Scientist: The target is a VRR-NUC domain-containing protein: MERERDIEKYLKAQVEEMGGLFMKFVSPGNDGVPDRIAIMPGGHVWFVELKTSKGRTTAIQEWQIEQLKKRDVPAIVVKGMIGARVFIETLRDEQDGLL

The starting binder is a nanobody, numbered sequentially along its chain: QVQLVESGGGLVQAGGSLRLSCAASGFTFIILLTGWYRQAPGKQRELVAAIFRGGSIHYADFVKGRFTISRGNAKNTVYLQMNSLSVEDTAVYYCATLTLDPTTRRESEYWGQGTQVTVSS

Folding the sequences together gives this model.
Amino acid sequence: MERERDIEKYLKAQVEEMGGLFMKFVSPGNDGVPDRIAIMPGGHVWFVELKTSKGRTTAIQEWQIEQLKKRDVPAIVVKGMIGARVFIETLRDEQDGLL
Amino acid sequence: QVQLVESGGGLVQAGGSLRLSCAASGFTFIILLTGWYRQAPGKQRELVAAIFRGGSIHYADFVKGRFTISRGNAKNTVYLQMNSLSVEDTAVYYCATLTLDPTTRRESEYWGQGTQVTVSS
Repeated sequence: MERERDIEKYLKAQVEEMGGLFMKFVSPGNDGVPDRIAIMPGGHVWFVELKTSKGRTTAIQEWQIEQLKKRDVPAIVVKGMIGARVFIETLRDEQDGLL
Repeated sequence: QVQLVESGGGLVQAGGSLRLSCAASGFTFIILLTGWYRQAPGKQRELVAAIFRGGSIHYADFVKGRFTISRGNAKNTVYLQMNSLSVEDTAVYYCATLTLDPTTRRESEYWGQGTQVTVSS
């Protein structure tokens, strides 16, 4: 069975291998903020809302993600291991200057 | 305009084979992933197989070596070769892409209309 903690372990290991940091994010008083941050060499920061393949974002989570995107801050919902692999490939493309 | 068109579905006897095709047109962004999904009546849609931008491949556990995803020479077509079909493979099969606008870093999903696969015993 797919579990969020297994997806998180994969993401953390991959981000750290690229020289980045993968951290829990908490903003007291601001419900629905993405619960992880990926901080990559070169100053590229992504906010990440992590879900299993069957998980759903709440309306407040979607609103928070859109607030970040409106300010040109990268924010993404990572769904399942497939979503995680896509995100890691996206980070690699960014590090290689392909984005 | 972005379009995904599936073809190759139909009726086949158990143990038989079908080859699905997904033709993509109108994309101007980076394609991160192309996948095949299926949905049987009364069930949730499920991933069958995916091919990533870098060429790596993922198969769902139920595929068990029976299906092969591949990309055509023109690179705008993705195939699903389905062998050793059983009644449990009966479903509408959808092609989907996940794309990235490299400027805004916004992702978009695009879905085809689906193609029916019916496996008779």

Colleague: All structures and binding effects here are inferred by computation, not observed.

Scientist: What does R105A, in the binder's CDR3, do?

Colleague: Predicted affinity falls. R105 lies against the target's W46 and P74 and forms a salt bridge with its E94. Alanine has neither the reach nor the charge for that, and the model cannot place this candidate reliably. The starting sequence remains the baseline.

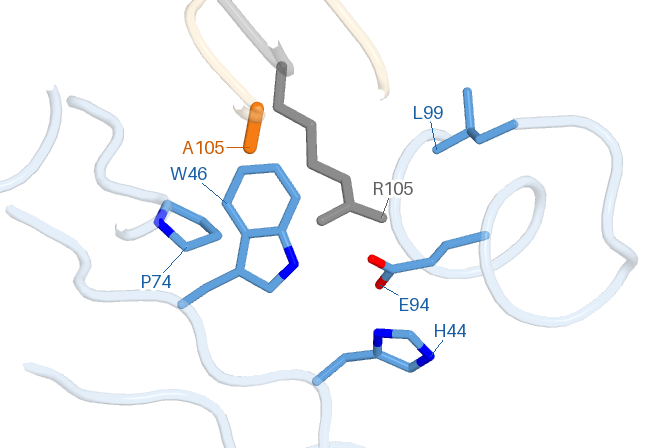
R105A is shown with the old side chain in gray, the new one in orange, and target residues H44, W46, P74, E94 and L99 in blue. In every panel, a dashed line is a polar contact in that particular model; the description keeps to bonds found in a majority of the models.

Scientist: How about H58I, in CDR2?

Colleague: It ranks lower than the baseline. H58 touches the target's I82, whereas the isoleucine candidate has no dependable docking position. A flat ring may fit there better than a branched hydrophobic side chain.

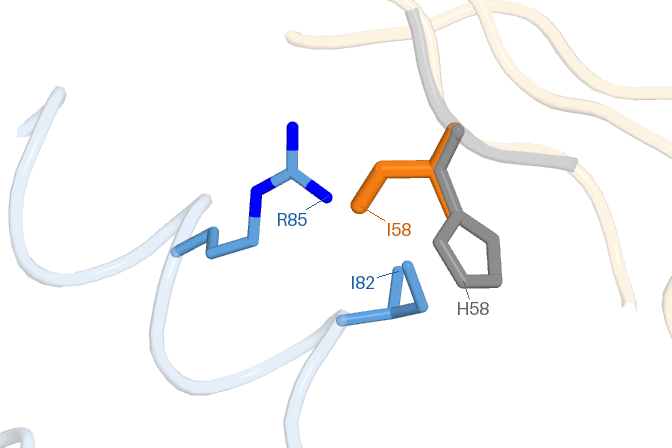
H58I is overlaid on the earlier design's pose, beside target I82 and R85.

Scientist: And G54L, in the same loop?

Colleague: The predicted effect is negative. G54 only grazes the target's E89, and with leucine the arrangement of the complex becomes uncertain. A bulky, greasy group may be a poor neighbor for that carboxylate.

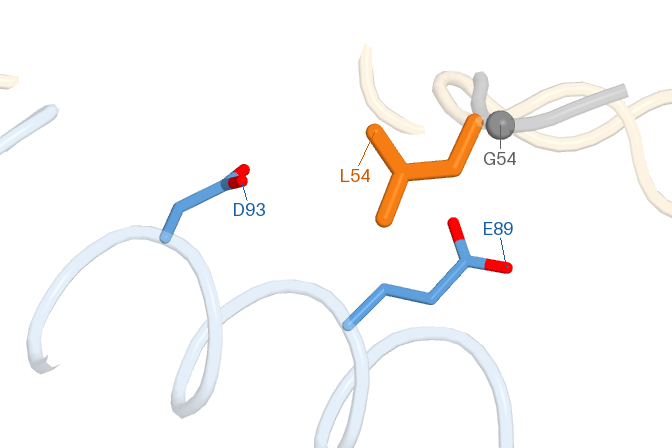
G54L appears with target E89 and D93.

Scientist: What happens with H58N?

Colleague: That candidate is less likely to bind, by the model. Asparagine keeps some of histidine's polarity but lacks a ring to lay against the target's I82, which may be why no clear binding mode emerges.

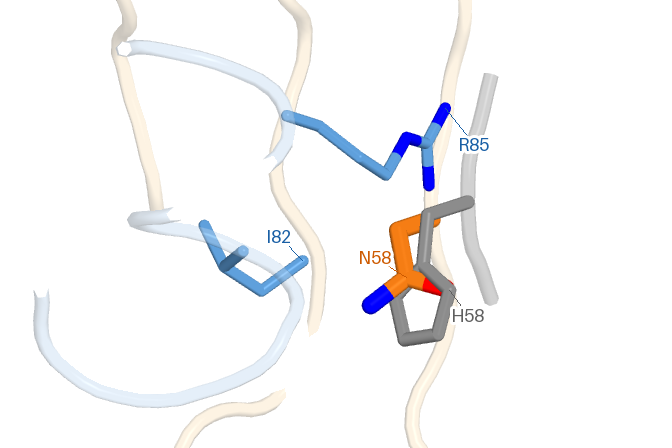
H58N is drawn near target I82 and R85.

Scientist: What about R53D, also in CDR2?

Colleague: It scores below the baseline. R53 forms a salt bridge with the target's D93. Aspartate probably turns that attraction into repulsion, and the model no longer settles on a placement.

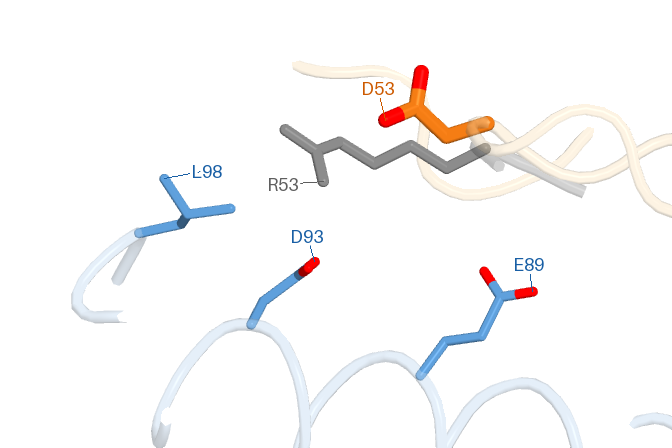
R53D is superimposed on the earlier design's pose, with target E89, D93 and L98.

Scientist: How does H58Y fare?

Colleague: It ranks about level, so the baseline keeps histidine. Tyrosine rests against the target's I82 just as histidine does. Taken with isoleucine and asparagine, this suggests that an aromatic ring is what matters here.

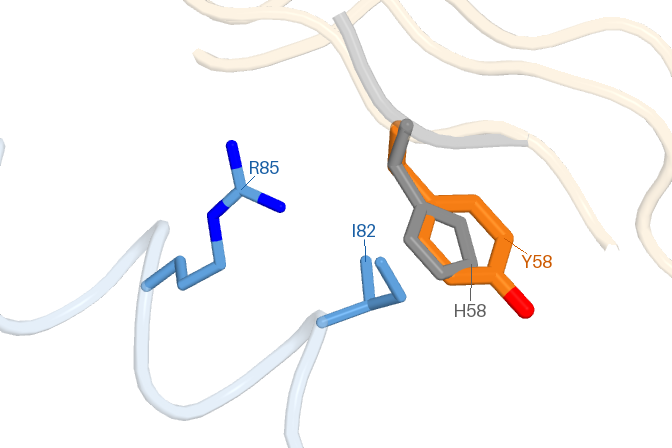
H58Y is shown beside target I82 and R85.

Scientist: And R53Y?

Colleague: Predicted affinity drops. Neutral tyrosine cannot replace the salt bridge to the target's D93, and its candidate docks ambiguously. Losing the positive charge seems costly even without reversing it.

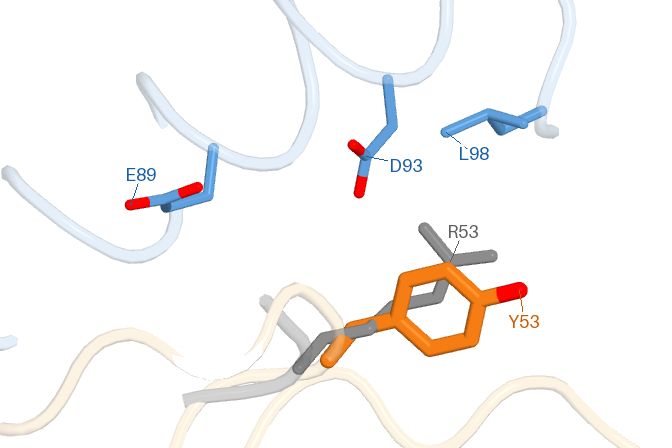
R53Y appears alongside target E89, D93 and L98.

Scientist: What does L33M do in CDR1?

Colleague: The predicted effect is neutral, and leucine stays. Both side chains contact I82 and V86 on a target helix, so flexible methionine apparently covers the same hydrophobic patch without adding anything.

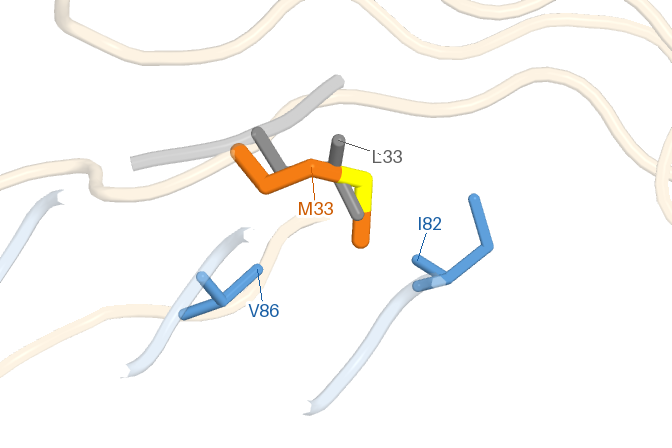
L33M is drawn with target I82 and V86.

Scientist: And its neighbor, L32Y?

Colleague: Predicted affinity rises, and this becomes the baseline. Leucine reaches only the target's V86. Tyrosine keeps that contact, extends along the helix to E89, T90 and D93, and hydrogen-bonds to D93. A ring tipped with a hydroxyl seems well suited to a surface running from hydrophobic to acidic. Elsewhere, binder R53 gains a backbone hydrogen bond with target E89, and binder L100 meets target T90.

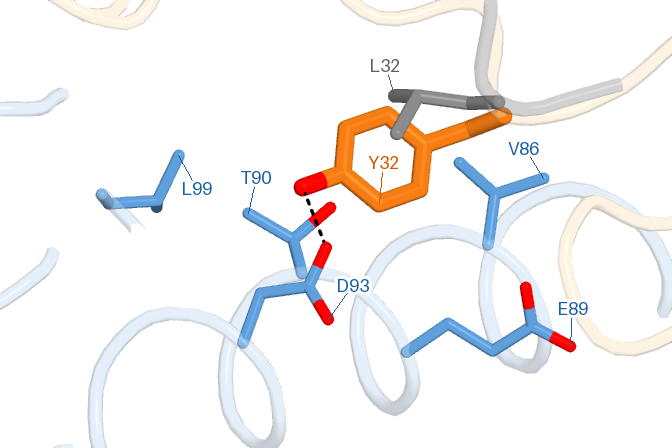
L32Y is shown among target V86, E89, T90, D93 and L99.

Scientist: With Y32 in place, what does R53Y do?

Colleague: It ranks far lower than the new baseline. Arginine here has both the salt bridge to target D93 and the backbone hydrogen bond with E89, while tyrosine again leaves the binding geometry unresolved. Y32's own bond to D93 apparently cannot stand in for the charge pair.

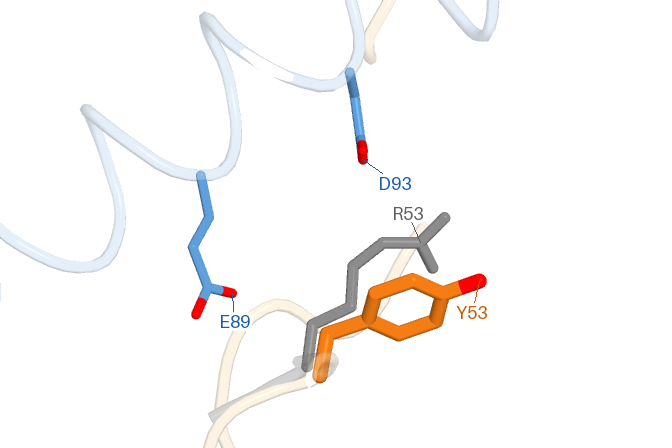
R53Y is laid over the earlier design's pose, near target E89 and D93.

Scientist: How about Y32E?

Colleague: The predicted effect is strongly negative. Glutamate gives up the ring that spans the target's helix and would bring a negative charge toward its E89 and D93. Both changes could explain why the model finds no convincing complex.

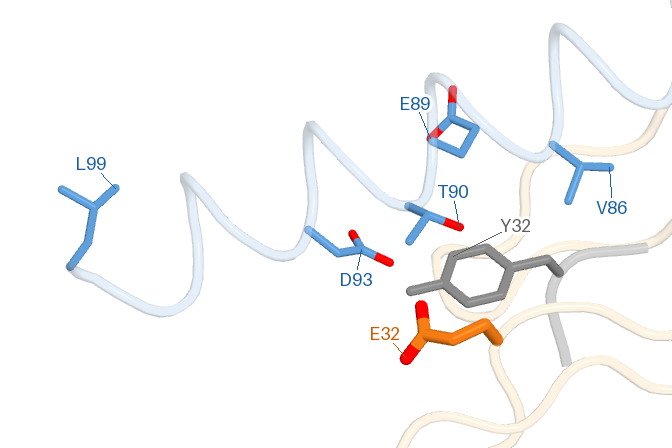
Y32E appears with target V86, E89, T90, D93 and L99.

Scientist: What comes of R53K?

Colleague: It scores far above the baseline and is carried forward with Y32. Lysine preserves the salt bridge to target D93, consistent with a need for positive charge, but the backbone hydrogen bond with E89 disappears. The contacts do not explain so large a gain.

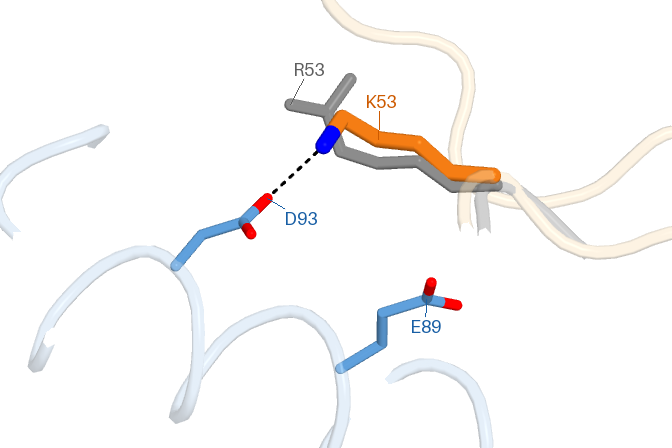
R53K is drawn beside target E89 and D93.

Scientist: And L33I?

Colleague: Predicted affinity falls sharply. Leucine touches both I82 and V86 on the target, but isoleucine keeps only V86. Branching next to the backbone probably keeps it from bridging the patch as leucine and methionine do, although it is similarly hydrophobic.

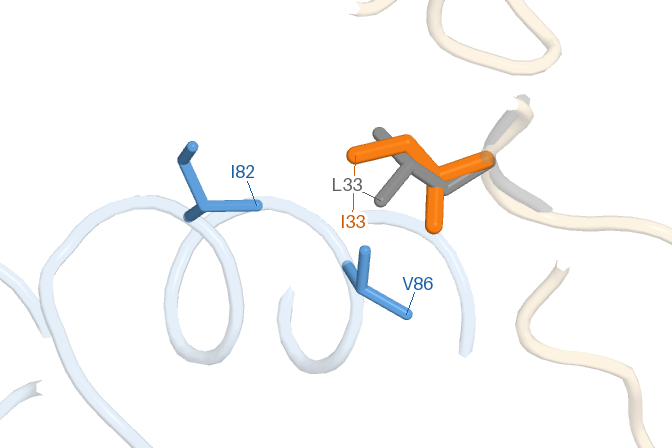
L33I is shown with target I82 and V86.

Scientist: What does G54N do?

Colleague: This candidate is more likely to bind, by the model, so N54 joins Y32 and K53 in the baseline. Glycine by now has a backbone hydrogen bond with target E89. Asparagine retains it and also nestles against E89, as does the binder's K53. A smaller polar side chain may suit this spot better than leucine, though that mutation sits in a different background.

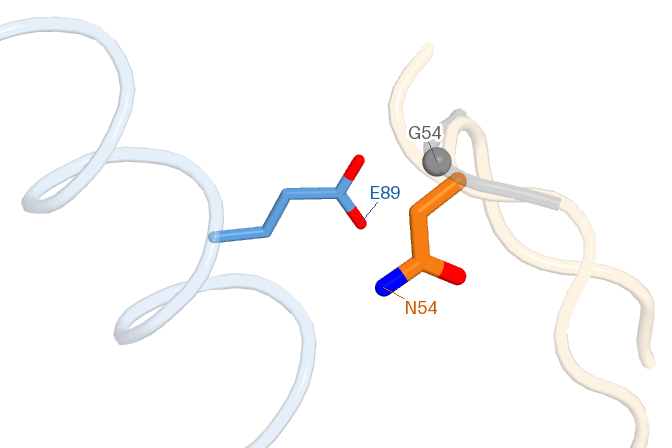
G54N appears next to target E89.

Scientist: What about the reversion Y32L?

Colleague: It ranks far lower. Leucine again contacts only the target's V86, giving up E89, T90 and the hydrogen bond to D93, and binder K53 also loses its contact with E89. The CDR2 mutations evidently do not make tyrosine dispensable.

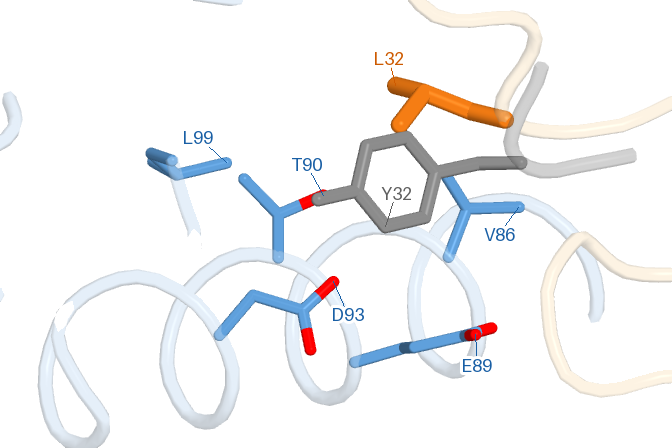
Y32L is drawn among target V86, E89, T90, D93 and L99.

Scientist: And Y32Q?

Colleague: That scores far below the baseline. Glutamine touches target V86 and hydrogen-bonds to T90, but loses E89 and D93. A different hydrogen bond seems a poor exchange for the ring's broad coverage and its link to D93.

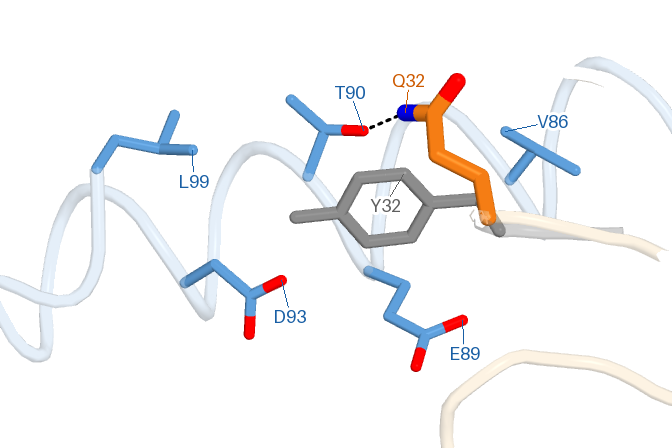
Y32Q is shown near target V86, E89, T90, D93 and L99.

Scientist: How does Y32M compare?

Colleague: Predicted affinity falls, though less steeply than with leucine or glutamine. Methionine still covers the target's V86, E89 and T90, missing the contact and hydrogen bond with D93. That suggests both coverage of the helix and reaching D93 contribute.

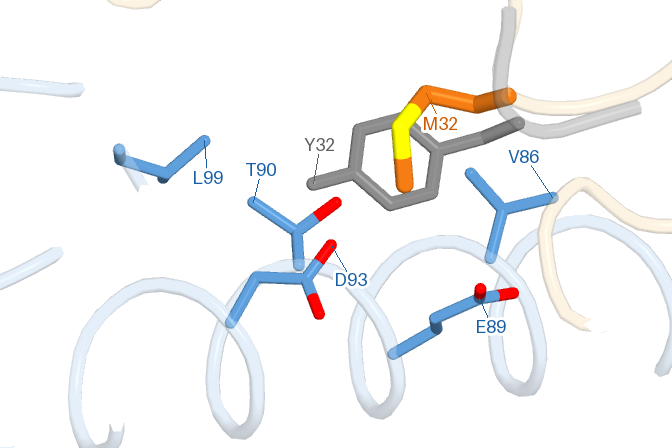
Y32M appears alongside target V86, E89, T90, D93 and L99.

Scientist: What happens with F52I, in CDR2?

Colleague: By the model, it is much less likely to bind. Phenylalanine lies across the target's I82, R85 and V86, and isoleucine loses I82. The backbone hydrogen bond between binder N54 and target E89 also goes, as does a hydrogen bond between binder S56 and target R85. The ring may therefore help seat the surrounding loop.

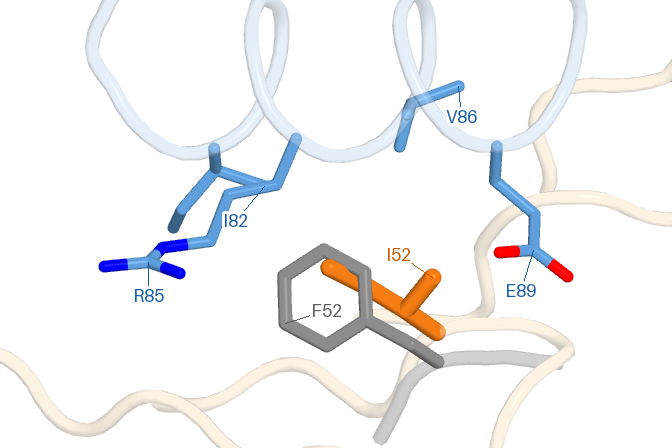
F52I is drawn with target I82, R85, V86 and E89.

Scientist: Which candidate ranks highest overall?

Colleague: L32Y+R53K+G54N, which scores far above the start and has a confidently predicted interface. Its sequence is: QVQLVESGGGLVQAGGSLRLSCAASGFTFIIYLTGWYRQAPGKQRELVAAIFKNGSIHYADFVKGRFTISRGNAKNTVYLQMNSLSVEDTAVYYCATLTLDPTTRRESEYWGQGTQVTVSS

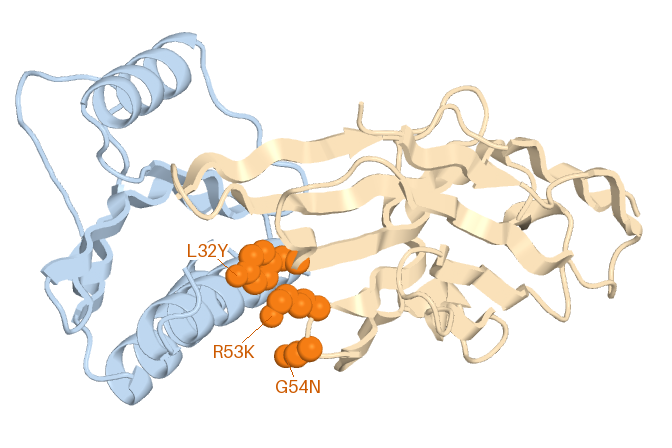
The whole final complex is shown with the target in pale blue, the binder in pale orange, and the side chains changed by L32Y+R53K+G54N as orange spheres.

Scientist: So what does this target want from a binder?

Colleague: The predictions favor matching the helical face from target I82 to D93, hydrophobic at one end and acidic at the other. Binder L33 and F52 cover target I82 and V86, with binder H58 and framework L47 also meeting I82. Shape appears to matter: the model prefers leucine or methionine at 33, phenylalanine at 52, and histidine or tyrosine at 58.

Toward the target's E89 and D93, it favors tyrosine at binder position 32 for reach and hydrogen bonding, a positive charge at 53, preferably lysine, and asparagine at 54. In CDR3, it favors keeping the long, charged R105 against target W46, P74 and E94. Binder R106 pairs with target E66, while binder L100 and E107 touch target L99 and I76 respectively, though no mutation tests their importance.

The predictions argue against acidic residues at binder positions 32 and 53, replacing the tyrosine at 32, or removing the charge at 53. They also disfavor isoleucine at 33, 52 or 58, asparagine at 58, leucine at 54, and trimming R105 to alanine.